Client: The target is cysteine-rich protein 1 from Nematoda: MPNCPKCNKPVYFAERKVSMGKDWHASCLRCFNEPCGKVLTPGGHSEHNGLPYCNLCYRALFGPKGYGHGGTESHTFHGGKTG

The starting nanobody, numbered sequentially along its chain, is: QVQLVESGGGSVQAGGSLRLSCAASGNTYSIWVMGWFRQAPGKEREGVAALRTWGGSTYYADSVKGRFTVSLDNAKNTVYLQMNSLKPEDTALYYCAASDEGSFLRRLAESYYDYWGQGTQVTVSA

This is the structural model for those sequences.
Amino acid sequence: MPNCPKCNKPVYFAERKVSMGKDWHASCLRCFNEPCGKVLTPGGHSEHNGLPYCNLCYRALFGPKGYGHGGTESHTFHGGKTG
Amino acid sequence: QVQLVESGGGSVQAGGSLRLSCAASGNTYSIWVMGWFRQAPGKEREGVAALRTWGGSTYYADSVKGRFTVSLDNAKNTVYLQMNSLKPEDTALYYCAASDEGSFLRRLAESYYDYWGQGTQVTVSA
């Protein structure tokens, strides 16, 4: 039985959110960026090094390679769902 | 609901050490921030230390930085406050608190925390 990556506790089917190939409690699937921490929707967020981020925080921290891209390439969606 | 129970308080001479424990029970997977607060007689309650339950980030009040360490045993749903080099001004009722908000910006603000323990007394004698 897969445990939630955040809390390492079982996720019951009725509360399950599937993202990044893992099962999460809804309250556990949040932006990892500490100032943010907003609740995320499966398929509607980014990932960096196996950790979930909202798309805004992902762009600010990692893409387009932080400051270096300087451009209109706003962010890379990486959730694994139809996206 | 989340319930918090502190333990480990007591009396110690200045320079000594104590370790406080806070055991969380109930819906613990919703907890994102754990904090320690203290209230000395006649003073307002103040934030001492905080920890984000995922990622391990910590934050300390300036008055305890370098002397106190907050840590988490996730398997036991227990947060600890290791208090070293204790001073008489550390004498207070120490509270454990928890928040289910994911942001770590307001980590020492009392209003950020929704769940509170009943407190454990720490007394540091000269």
């Amino acid at each position: 039985m897969p445990n939630c990556p955040k809390c390492n506790k079982p996720v019951y089917f009725a509360e399950r959110k599937v993202s990044m190939g893992k099962d999460w409690h809804a309250s556990c699937l949040r932006c990892f960026n500490e100032p943010c921490g907003k609740v995320l929707t499966p398929g509607g967020h980014s990932e960096h090094n196996g950790l979930p981020y909202c798309n805004l925080c992902y762009r600010a921290l990692f893409g387009p390679k932080g400051y270096g891209h300087g451009g209109t390439e706003s962010h890379t969606f990486h959730g694994g769902k139809t996206g | 609901q989340v319930q918090l129970v502190e333990s480990g308080g007591g009396s110690v001479q200045a320079g000594g050490s104590l370790r406080l424990s806070c055991a969380a029970s109930g819906n613990t997977y919703s907890i994102w921030v754990m904090g320690w607060f203290r209230q000395a007689p006649g003073k307002e309650r103040e934030g001492v230390a905080a920890l984000r339950t995922w990622g391990g980030s910590t934050y300390y009040a300036d008055s305890v930085k370098g002397r106190f360490t907050v840590s988490l045993d996730n398997a036991k749903n227990t947060v600890y406050l290791q208090m070293n080099s204790l001073k008489p001004e550390d004498t207070a009722l120490y509270y454990c608190a928890a928040s289910d908000e994911g942001s770590f910006l307001r980590r020492l603000a009392e209003s950020y925390y929704d769940y509170w323990g009943q407190g454990t007394q720490v007394t540091v004698s000269a």

Consultant: All the structures and binding effects here come from computation, not measurement.

Client: What does the nanobody mutation Ser30Ala do?

Consultant: Predicted binding is about the same. Either side chain at this CDR1 position only grazes the target's Ser27, so the hydroxyl seems dispensable. The starting design remains the template, the best so far, on which each round builds.

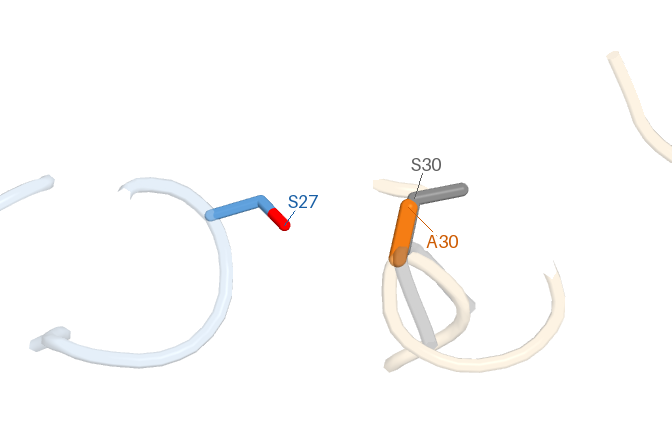
Ser30Ala is shown near target Ser27, with the old side chain gray, the new one orange and the target blue. Throughout, dashed lines are the polar contacts of just the one model drawn; the text follows the consensus of the predictions, so the two can differ.

Client: And Trp32Asp, also in CDR1?

Consultant: It ranks far worse. The tryptophan rests against the target's Lys6, Cys28 and Arg30 and hydrogen-bonds to the backbone of Ser27. With aspartate, no reliable binding pose emerges, probably because a small charged group cannot replace that broad ring.

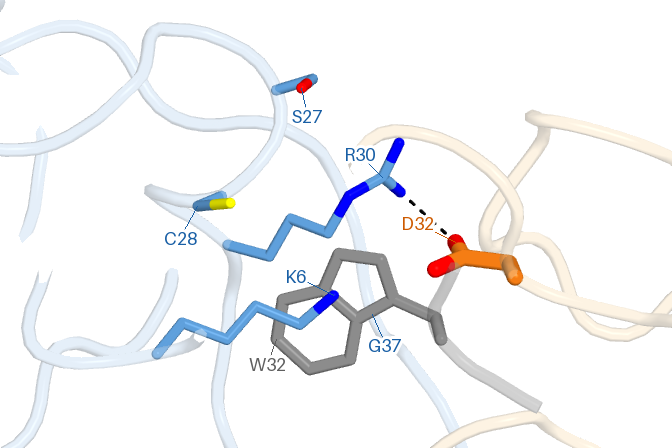
Trp32Asp is shown among target Lys6, Ser27, Cys28 and Arg30.

Client: What about Tyr29Ser, Ser30Ala and Trp54Phe together?

Consultant: They are predicted to strengthen binding, and all three enter the template. Ser29 keeps the backbone hydrogen bond to target Lys6 and contact with Cys7 and His25, but gives up Cys28 and Glu15. In CDR2, Phe54 still meets target Lys6, Phe32 and Leu51, gaining Pro5 while losing Trp24 and Pro52 in this model. The binder's Thr53 also loses its hydrogen bond to Lys6. Smaller side chains may fit more comfortably, though no single mutation can take the credit.

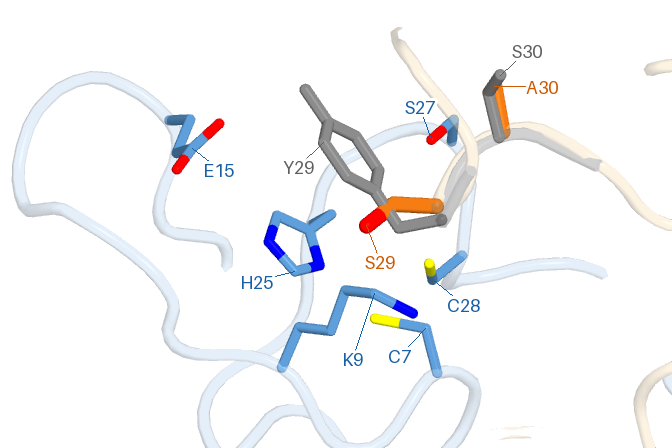
Tyr29Ser and Ser30Ala appear with target Cys7, Glu15, His25, Ser27 and Cys28.

Client: How do Ile31Asp, Asp100Ala and Phe104Gly fare?

Consultant: Predicted binding is much weaker, with no convincing pose. The original residues use their backbones to hydrogen-bond with target Lys6, Arg30 and Glu34, respectively. Their side chains may help hold CDR1 and CDR3 in shape for those bonds.

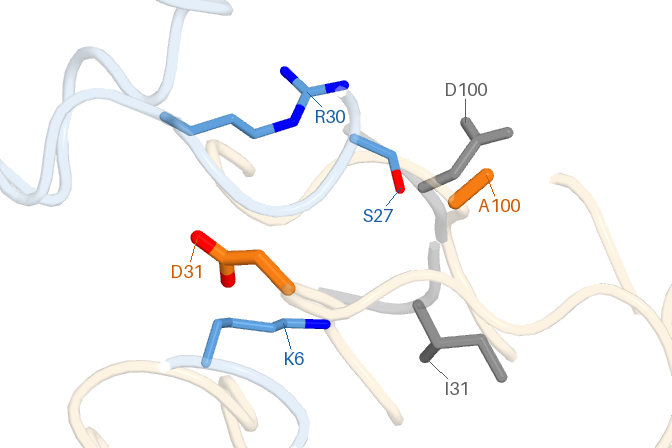
Ile31Asp and Asp100Ala are overlaid on the template's pose near target Lys6, Ser27 and Arg30.

Client: And Ala30Ser, Trp32Phe and Ser57Arg?

Consultant: That combination ranks far worse and cannot be placed reliably. Phenylalanine lacks the ring NH that Trp32 offers the target's Ser27, a plausible cause, but Ser57, which hydrogen-bonds to target Glu34, changes too.

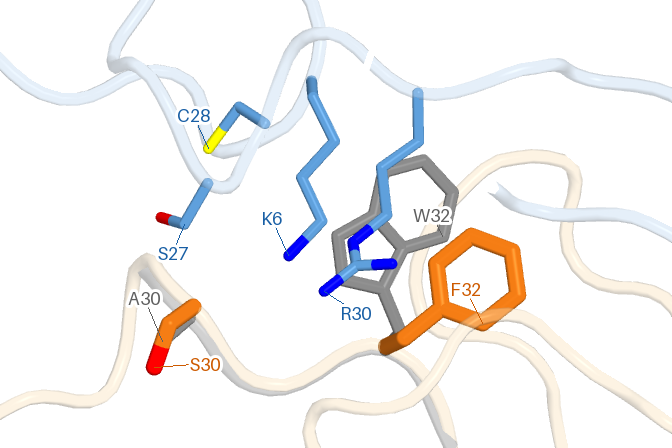
Trp32Phe and Ala30Ser are overlaid on the template's pose beside target Lys6, Ser27, Cys28 and Arg30.

Client: What does Asp100Tyr do alone?

Consultant: It is predicted to weaken binding. The backbone hydrogen bond from this CDR3 position to target Arg30 survives, so the contacts don't explain the loss.

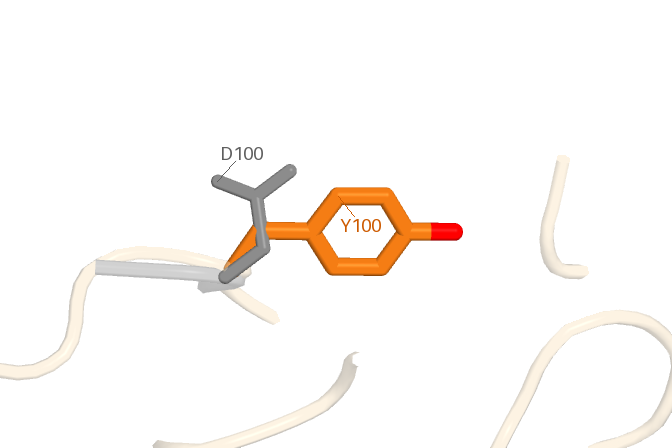
Asp100Tyr is shown with no target residue close enough to draw.

Client: Suppose Asp100Tyr comes with Ser29Val, Ala30Pro and Phe104Ser?

Consultant: The design ranks far worse, and its pose is uncertain. Proline could distort CDR1 where its backbone meets target Lys6, while Ser104 lacks the ring that lies against target Glu34. This round cannot separate those effects.

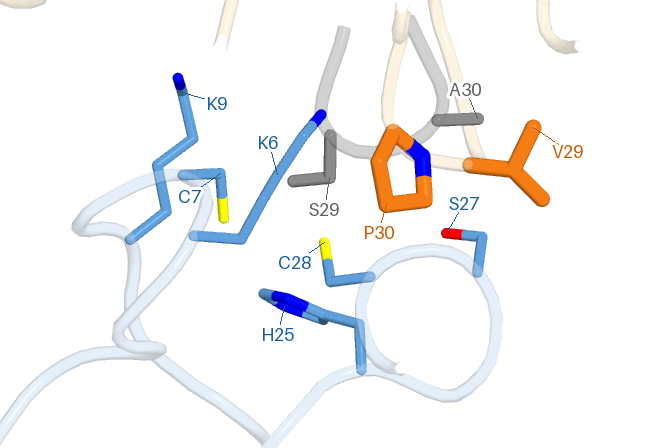
Ser29Val and Ala30Pro are overlaid on the template's pose near target Lys6, Cys7, His25 and Ser27.

Client: What about Thr53Tyr, Ser103Asn and Phe104Trp?

Consultant: Predicted binding is far weaker, without a dependable pose. In the template, Thr53 brushes target Lys6, Ser103 hydrogen-bonds to the backbone of target Glu34 and Pro35, and Phe104 lies against Glu34. All three side chains grow, so crowding is possible.

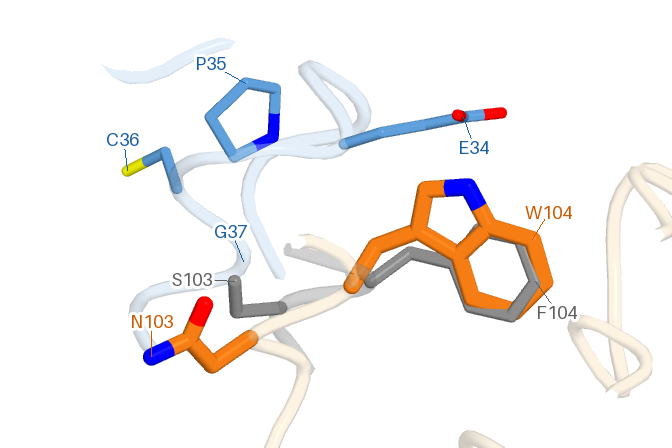
Ser103Asn and Phe104Trp are overlaid on the template's pose along target Glu34 through Gly37.

Client: And Thr53Asp by itself?

Consultant: It ranks far worse and yields no trustworthy complex. Threonine's slight contact with target Lys6 hardly explains that. A nearby lysine does not guarantee a salt bridge, and stripping water from aspartate may cost more than it returns.

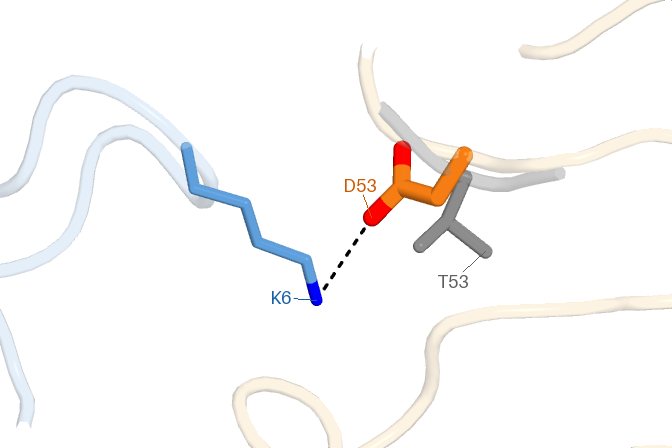
Thr53Asp is shown beside target Lys6.

Client: What happens with Tyr112Phe in CDR3?

Consultant: Predicted binding is stronger, and Phe112 joins the template. Neither residue makes lasting contact with the target, so any benefit from dropping the hydroxyl is presumably indirect, perhaps through loop shape.

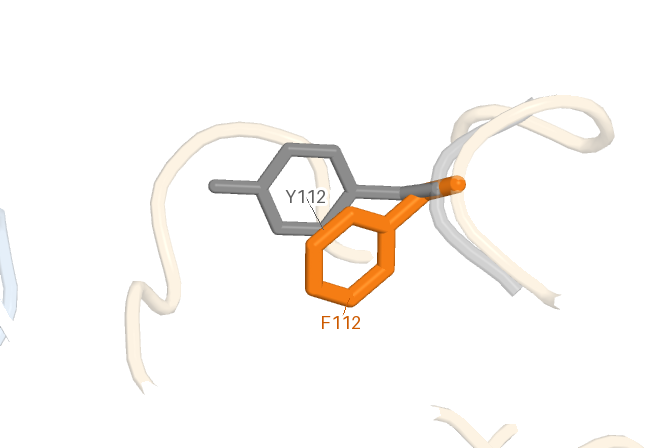
Tyr112Phe is shown with no target residue within drawing range.

Client: How about Asp100Ile, Gly102Arg and Phe104Ile?

Consultant: They are predicted to weaken binding greatly, leaving no credible pose. The binder's Gly102 skims target Arg30, Glu34, Cys36 and Gly37. Arginine may not fit there, and the other mutations could disturb the flanking backbone hydrogen bonds.

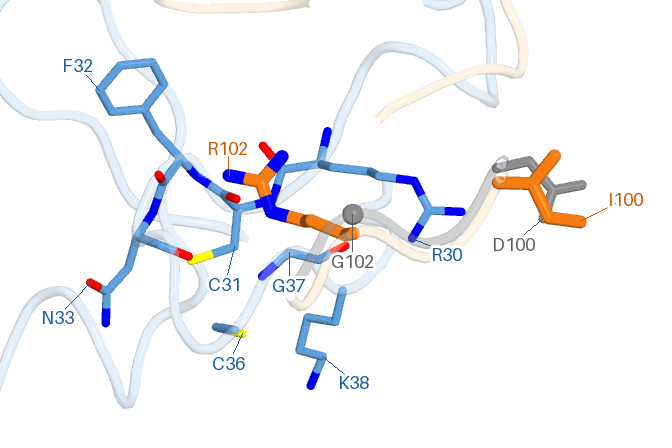
Gly102Arg and Asp100Ile are overlaid on the template's pose near target Arg30, Cys36 and Gly37.

Client: And Arg52Leu, Phe54Gly, Gly102Trp and Phe104Asp?

Consultant: This set ranks far worse, with no reliable placement. Leucine cannot reproduce Arg52's hydrogen bonds to the backbone of target Cys31 and Phe32. Glycine removes the Phe54 ring, which in the current template touches target Trp24 as well as Pro5, Lys6, Phe32 and Leu51. The two CDR3 mutations may also contribute.

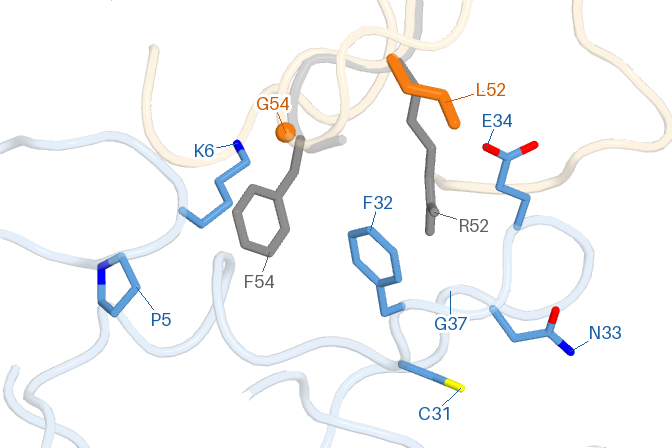
Phe54Gly and Arg52Leu are overlaid on the template's pose near target Pro5, Lys6, Cys31, Phe32 and Glu34.

Client: What does Gly102Tyr do alone?

Consultant: Predicted binding is much weaker. This one mutation is enough to leave the pose unresolved, suggesting that glycine's light contacts conceal a need for tight clearance or an unusual backbone bend.

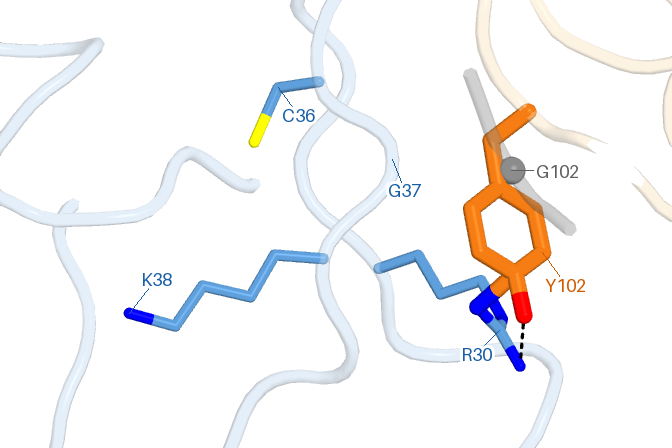
Gly102Tyr appears with target Arg30, Cys36, Gly37 and Lys38.

Client: And Phe54Tyr?

Consultant: It ranks far worse. Tyrosine keeps target Pro5, Lys6 and Phe32 but loses Trp24 and Leu51, and the binder's Ser29 loses target His25. The added hydroxyl probably suits this largely hydrophobic patch poorly, although the patch accommodates both phenylalanine and tryptophan.

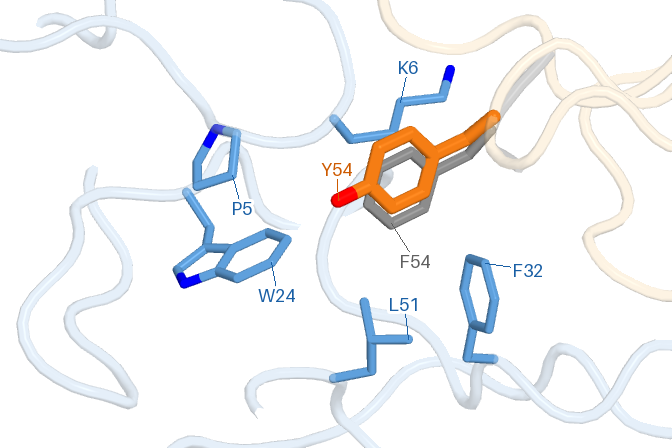
Phe54Tyr is shown among target Pro5, Lys6, Trp24, Phe32 and Leu51.

Client: What about Trp32Phe, Ser57Arg and Phe112Lys?

Consultant: They are predicted to weaken binding sharply, and no clear pose emerges. Shrinking Trp32 against target Lys6, Cys28 and Arg30 is again a suspect, though new charges at binder positions 57 and 112 cloud the picture.

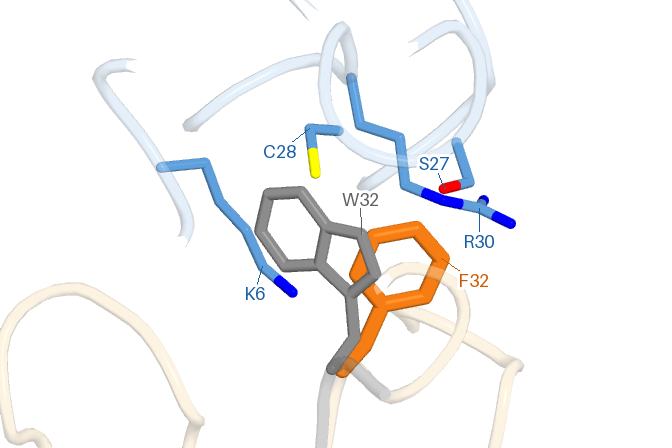
Trp32Phe is overlaid on the template's pose beside target Lys6, Ser27, Cys28 and Arg30.

Client: And Ser57Arg, Asp100Asn, Arg106Lys and Ala109Ser?

Consultant: This design ranks better and becomes the template. In CDR2, Arg57 replaces serine's hydrogen bond to target Glu34 with a salt bridge and side-chain packing. Asn100 keeps the backbone bond to target Arg30, while positions 106 and 109 make no persistent target contact before or after. The charge pair is a plausible but unisolated cause. Since Arg57 is tolerated here, suspicion grows that Trp32Phe harms the designs that pair them.

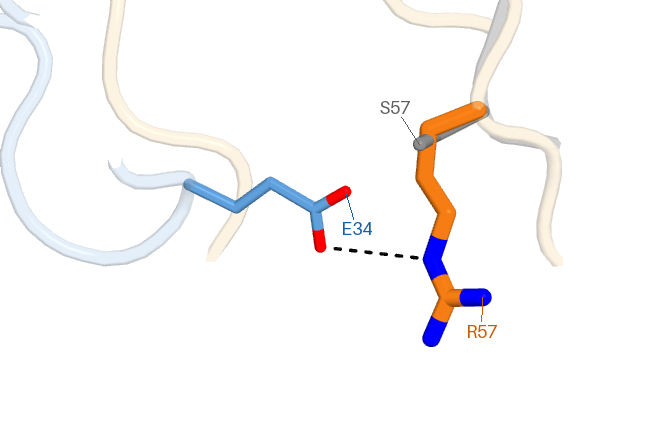
Ser57Arg is shown beside target Glu34.

Client: How do Ile31Leu, Arg52Tyr and Gly102Arg fare?

Consultant: Predicted binding is far weaker, with no settled pose. Losing Arg52's hydrogen bonds to the target backbone and adding bulk at Gly102 could both hurt; Leu31's share is unknown.

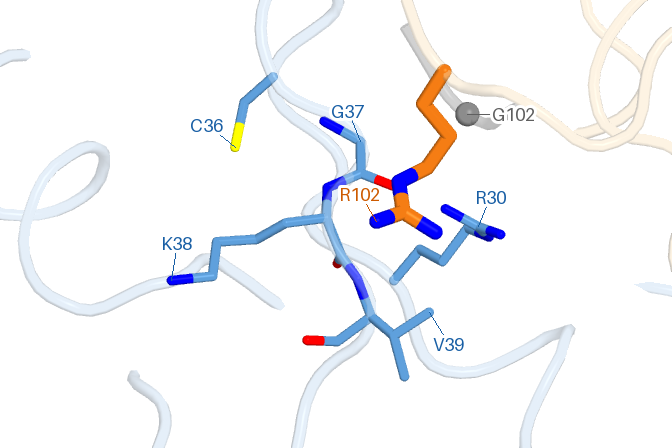
Gly102Arg is overlaid on the template's pose near target Arg30, Cys36, Gly37 and Lys38.

Client: What about Gly102Asp alone?

Consultant: It ranks far worse and lacks a reliable pose, despite the target's positive Arg30 nearby. With tyrosine also disfavored, space or backbone geometry seems to matter more than charge.

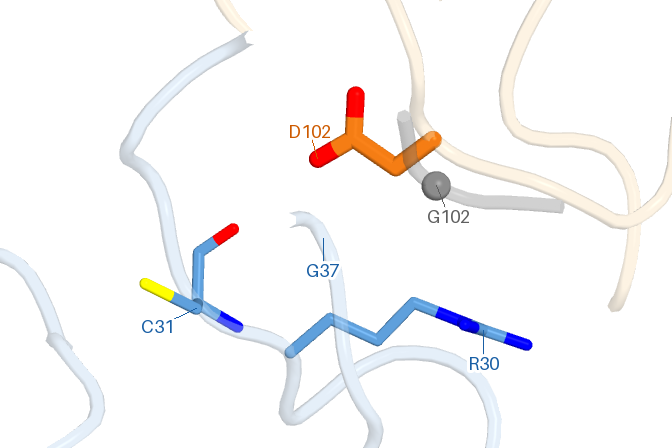
Gly102Asp is overlaid on the template's pose near target Arg30, Cys31 and Gly37.

Client: And Ile31Phe, Phe54Met, Arg57Tyr and Asn100Gly?

Consultant: They are predicted to weaken binding greatly, and the complex cannot be modelled with confidence. The binder gives up the charge that pairs with target Glu34 and the ring against the hydrophobic patch, but blame cannot be divided among the four.

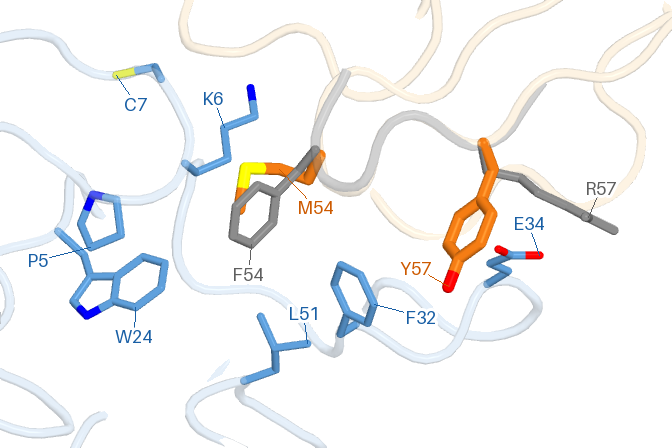
Phe54Met and Arg57Tyr are overlaid on the template's pose near target Trp24, Phe32, Glu34 and Leu51.

Client: Which design comes out best overall?

Consultant: The one carrying Tyr29Ser, Ser30Ala, Trp54Phe, Ser57Arg, Asp100Asn, Arg106Lys, Ala109Ser and Tyr112Phe. It ranks far better than the start, with moderate confidence in its predicted interface. Its sequence is: QVQLVESGGGSVQAGGSLRLSCAASGNTSAIWVMGWFRQAPGKEREGVAALRTFGGRTYYADSVKGRFTVSLDNAKNTVYLQMNSLKPEDTALYYCAASNEGSFLKRLSESFYDYWGQGTQVTVSA

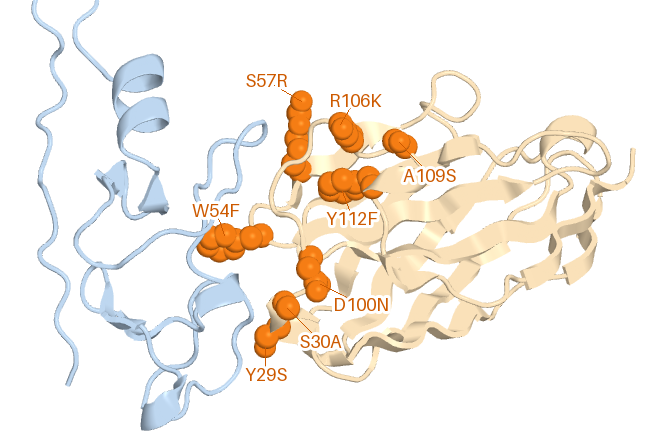
The final complex shows the target in pale blue, the binder in pale orange and the mutated side chains as orange spheres.

Client: So what does this target want from a binder?

Consultant: The predictions favor two aromatic anchors: tryptophan at binder position 32, against target Lys6, Cys28 and Arg30, and phenylalanine at 54, on the patch around target Phe32 and Leu51. They also favor designs with Arg52 reaching the target backbone and Arg57 pairing with target Glu34, though neither is varied alone.

Binder positions 29, 31, 100 and 104 supply backbone hydrogen bonds, with serine, isoleucine, asparagine and phenylalanine in the top design, and Ser103 adds a bond to target Pro35. Glycine is preferred at 102, and phenylalanine at 112 despite its lack of steady contact. The clearest things to avoid, by these predictions, are aspartate at 32, 53 or 102 and tyrosine at 54, 102 or, less severely, 100.